# Fitting a nanobody to a family I36 peptidase inhibitor

A surface that mixes charged and oily side chains poses a double problem: a binder must cover the nonpolar groups while replacing the water it strips from the polar ones. The target here, a family I36 peptidase inhibitor from Actinomycetes, presents such a surface. Nothing was tested at the bench; all structures and effects on binding are computed predictions.

Target sequence: MRSRTLSVAFGTAIMMGGAIFGAAPAQAAGCPADSLCLYNDTDYEGIEYDFRSRLGCITLNAVLNGQANDRASSLYNNTGLVQRLYQDYEEGGKYIKISPGQAYADLRSIGIWNADHSYAGVNTFNDRISSFCGSNS

Starting nanobody: QVQLVETGGGLVQPGGSLKLSCAASGSISGFDELGWYRQAPGKQRELVATMYIDGNTYSEDSVKGRFTISRDNAKNTVYLQMNSLKPEDTAVYYCNAYKAGVKPTDYWGQGTQVTVSS

Numbering runs sequentially along each chain, not by an antibody scheme. Each mutant is made from the best design so far, called the working design.

## N96Q

Put simply, N96Q is predicted to make the binder stick far less tightly. Asn96, in the binder's CDR3 loop, hydrogen-bonds to target Arg52. Glutamine keeps the amide, but the mutant cannot be placed reliably on the target. Its extra methylene may push the amide out of position.

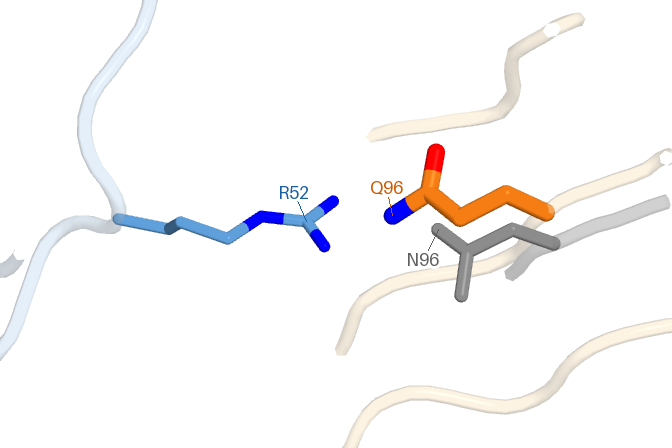
N96Q beside target Arg52, with the old side chain gray, the new one orange and the target blue. Only one of the repeated predictions is pictured each time, with dashes for its possible hydrogen bonds; the text follows the consensus of the predictions, so the two can differ.

## Y98D

The Y98D mutant is expected to bind far less avidly than the working design. In CDR3, Tyr98 lies against target Arg52 and hydrogen-bonds to the target backbone at Asp50 and Arg52. No dependable pose emerges with aspartate, which is probably too short for either job.

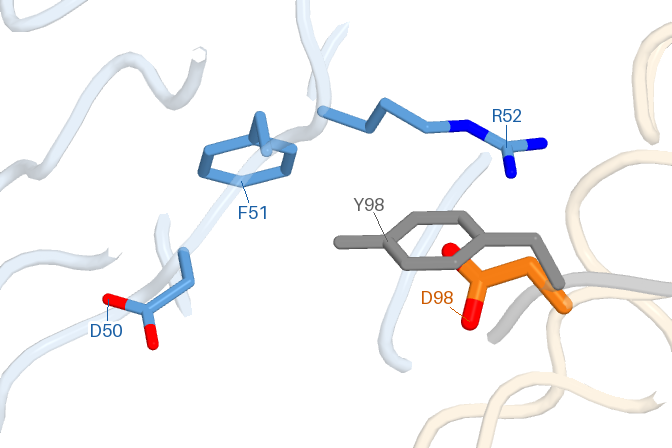
Y98D, overlaid on the earlier pose, with target Asp50, Phe51 and Arg52.

## A100L and P104G

When it comes to A100L with P104G, predicted binding gets worse. In CDR3, Ala100 touches target Phe51 and Pro104 rests on target Asp50. The mutant's placement is uncertain. Leucine may crowd its neighbours, or glycine may loosen the loop.

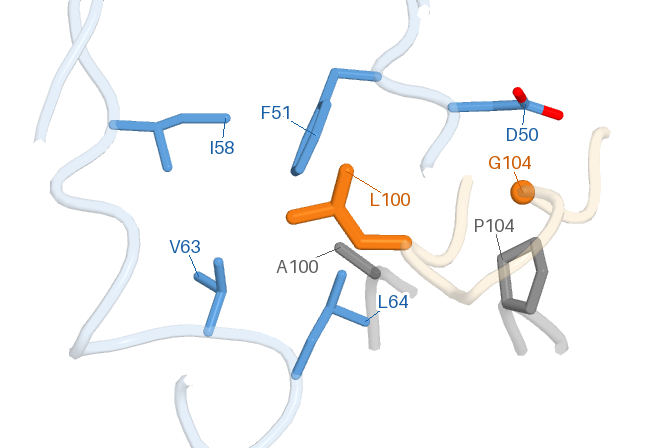
A100L and P104G near target Asp50, Phe51, Ile58, Val63 and Leu64.

## D54G and V102S

Together, D54G and V102S make the modelled binder stick far less tightly. Asp54 in CDR2 only grazes target Ala62, while Val102 in CDR3 leans on target Tyr49. Losing valine's nonpolar surface could be costly, but with paired changes and no trustworthy pose, the cause stays open.

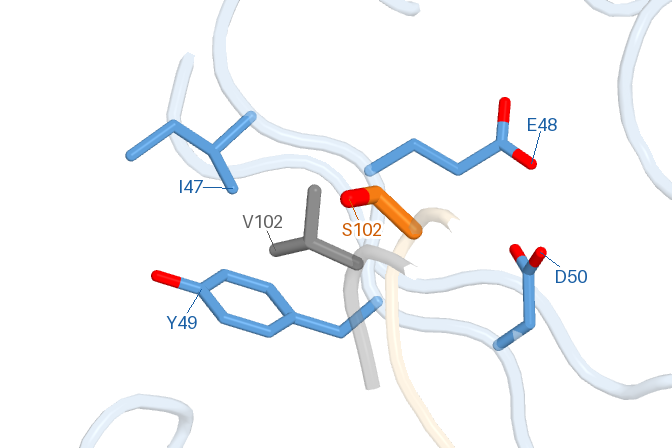
V102S, overlaid on the earlier pose, with target Ile47 through Asp50.

## G101K

The G101K mutant is predicted to bind far less avidly than the working design. Gly101 in CDR3 forms a backbone-to-backbone hydrogen bond with target Asp50. Lysine leaves the complex poorly defined, perhaps because this close approach needs glycine's small size or unusual backbone angles.

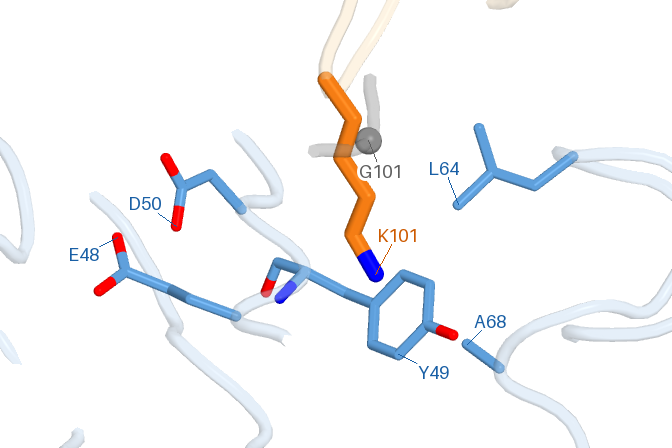
G101K, overlaid on the earlier pose, near target Tyr49, Asp50 and Leu64.

## Y58I and G101Y

With Y58I and G101Y, computed binding gets much worse. The binder gives up both the CDR2 ring that touches target Leu55 and the glycine that pairs with target Asp50. No clear arrangement results. Bulk at binder position 101 may be responsible, although Y58I could contribute.

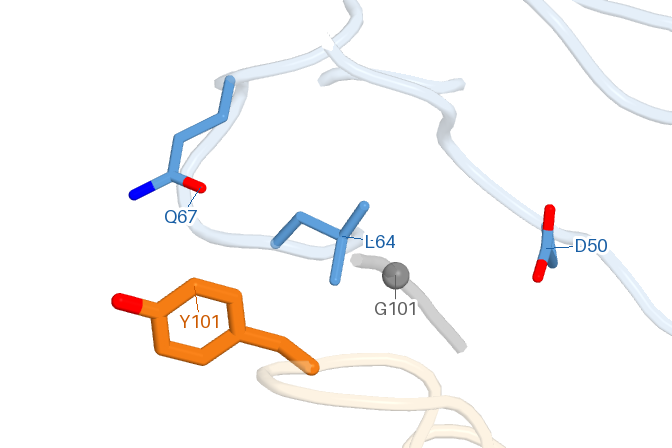
G101Y, overlaid on the earlier pose, with target Asp50, Leu64 and Gln67.

## N96S

In short, N96S is expected to loosen the binder's hold greatly. Serine can form hydrogen bonds, but may not reach target Arg52 as asparagine does, and the mutant has no reliable placement. Taken with N96Q, this suggests that length matters here.

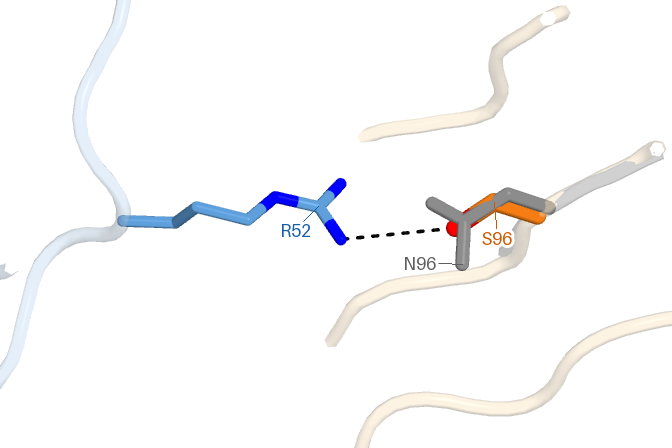
N96S beside target Arg52.

## G101R

The G101R mutant should, by prediction, bind far less avidly than the working design. Arginine might seem a partner for target Asp50, but the existing bond joins backbones. As with lysine, no convincing pose appears, which again suggests little tolerance for a large side chain.

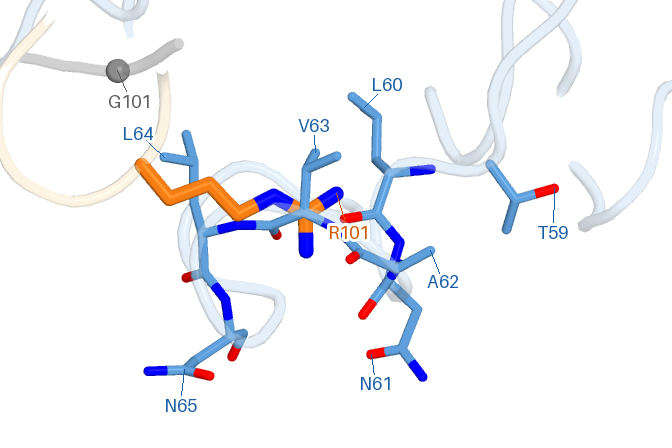
G101R, overlaid on the earlier pose, with target Thr59 through Asn65.

## V102L

As for V102L, predicted binding gets worse. Leucine is nonpolar like the valine that meets target Tyr49, but it is longer and branches farther out. Shape may matter, though the mutant's contacts are too uncertain to say. The starting nanobody remains the working design.

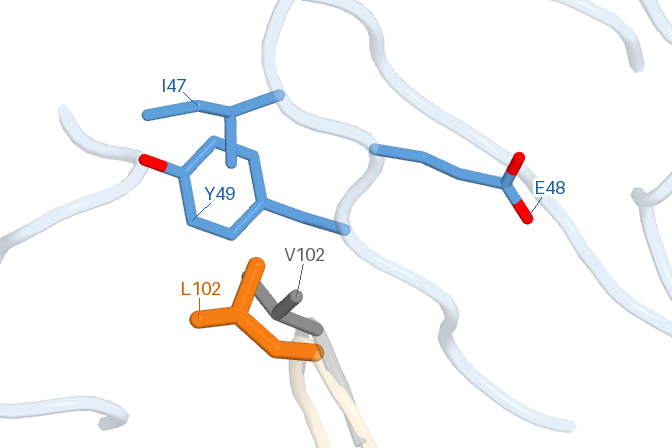
V102L with target Ile47, Glu48 and Tyr49.

## D32F and N96D

Put simply, D32F with N96D is predicted to make the binder stick far more tightly. In CDR1, Asp32 touches only target Val63, whereas Phe32 nestles among target Phe51, Ile58, Leu64 and Phe132. An aromatic ring plausibly suits this oily patch, where a carboxylate would be costly to bury. In CDR3, Asp96 keeps asparagine's length but turns the hydrogen bond with target Arg52 into a salt bridge.

Elsewhere, binder framework residues Tyr37 and Leu47 gain a hydrogen bond and a packing contact, respectively, with target Arg54, and binder Tyr52 reaches target Ile58. Neither mutation is tested alone, so the credit cannot be divided. Both enter the working design.

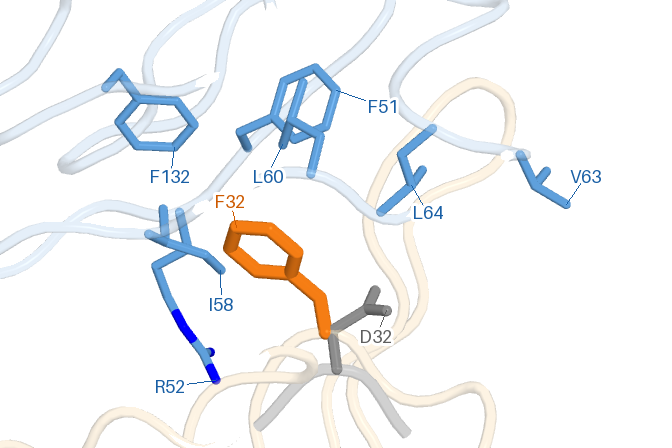
D32F among target residues including Phe51, Ile58, Val63, Leu64 and Phe132.

## Y98F and P104S

The mutant carrying Y98F and P104S is expected to bind far less avidly than the working design. Binder Phe98 still lies against target Arg52 but, lacking the hydroxyl, loses the hydrogen bonds to the target backbone. Binder Ser104 stays on target Asp50 and adds a hydrogen bond, while binder Glu33 and Tyr37 gain contacts with target Arg52. These gains apparently cannot offset losing the hydroxyl, proline's rigidity, or both.

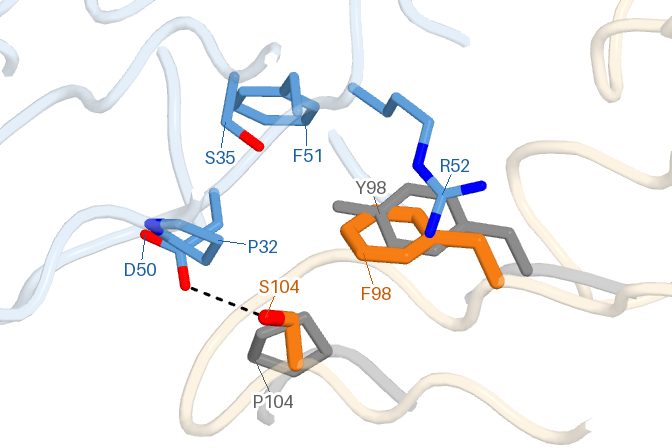
Y98F and P104S near target Ser35, Asp50, Phe51 and Arg52.

## D54G and P104T

When it comes to D54G with P104T, modelled binding gets much worse. In the working design, binder Asp54 now touches target Ile58 and hydrogen-bonds to the backbone of target Thr59. Glycine keeps no lasting contact. Binder Thr104 still meets target Asp50, so the cost may lie in the lost CDR2 contacts or in more flexible loops.

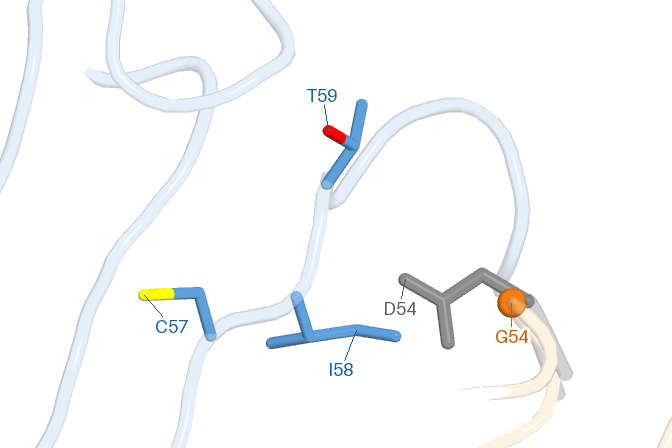
D54G with target Cys57, Ile58 and Thr59.

## V102Y

In short, V102Y is predicted to make the binder stick more tightly. Binder Val102 now contacts target Ile47 and Tyr49. Tyrosine keeps both contacts, and its own backbone gains a hydrogen bond to target Gln67. The flat ring may seat the loop more favorably. V102Y joins the working design.

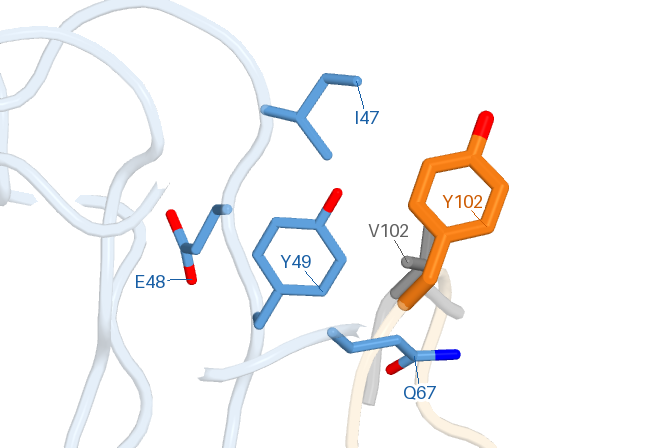
V102Y with target Ile47, Glu48, Tyr49 and Gln67.

## Y102Q

The Y102Q mutant is expected to bind less avidly than the working design. Glutamine still touches target Ile47 and Tyr49, but the bond to target Gln67 disappears. Binder Ile53 also leaves target Asn61, while binder Tyr52 picks up target Cys57. The result fits the idea that the ring helps position the backbone.

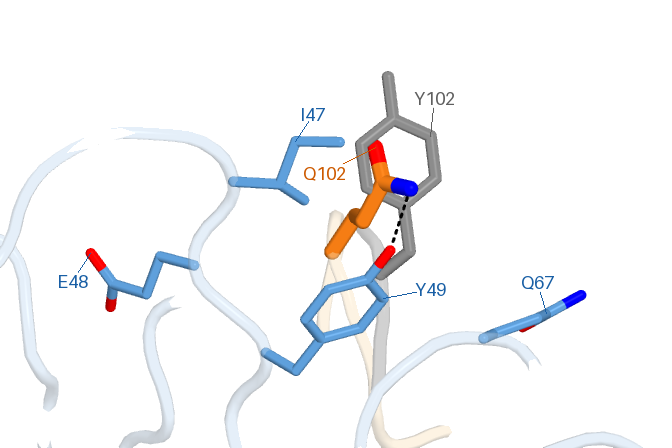
Y102Q with target Ile47, Glu48, Tyr49 and Gln67.

## F32D and Y102T

With F32D and Y102T, computed binding gets much worse. The binder loses both the ring in the target's oily patch and the ring against target Ile47 and Tyr49, and can no longer be placed with confidence. Binder Asp96 remains, but apparently cannot compensate.

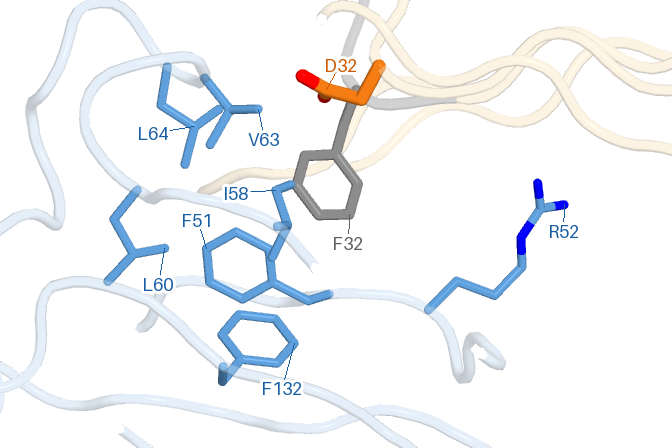
F32D among target residues including Phe51, Ile58, Leu64 and Phe132.

## Y98N

Put simply, Y98N is predicted to weaken the binder's grip greatly. Asparagine is polar, but probably can neither cover target Arg52 nor reach the target backbone as tyrosine does. As with aspartate here, no dependable pose emerges.

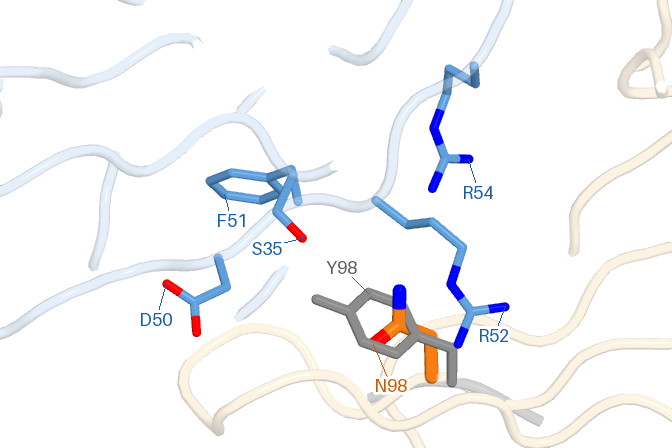
Y98N, overlaid on the earlier pose, near target Asp50, Phe51, Arg52 and Arg54.

## The resulting design: D32F, N96D and V102Y

The best design overall carries D32F, N96D and V102Y. It is predicted to bind far better than the starting nanobody, though confidence in its modelled interface is only moderate.

Final sequence: QVQLVETGGGLVQPGGSLKLSCAASGSISGFFELGWYRQAPGKQRELVATMYIDGNTYSEDSVKGRFTISRDNAKNTVYLQMNSLKPEDTAVYYCDAYKAGYKPTDYWGQGTQVTVSS

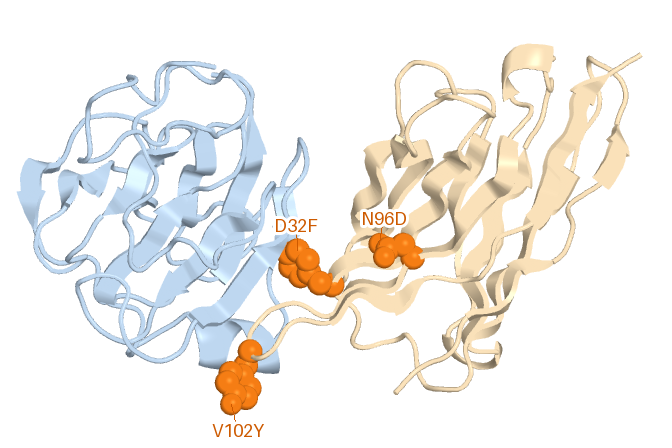
The whole final complex, with the target pale blue, the binder pale orange and the mutated side chains as orange spheres.

## What this target wants

The predictions favor aromatic packing combined with acidic partners for the target's arginines. Binder Phe32 occupies the patch formed by target Phe51, Ile58, Leu64 and Phe132, while binder Tyr102 covers target Ile47 and Tyr49. Binder Glu33, Asp96 and Asp106 form salt bridges with target Arg52, and Glu33 also pairs with target Arg54.

They also favor hydrogen bonds to the target's backbone, supplied by binder Tyr98 and Gly101. Keeping binder Tyr58, Asp54, Ala100 and Pro104 looks prudent, although that evidence comes only from paired mutations.

On the binder, the predictions discourage short polar replacements at 98, large side chains at 101, glutamine or serine at 96, and giving up the rings at 32 and 102. Chemical resemblance is no guarantee: even leucine for valine at 102 lowers predicted binding in the starting design.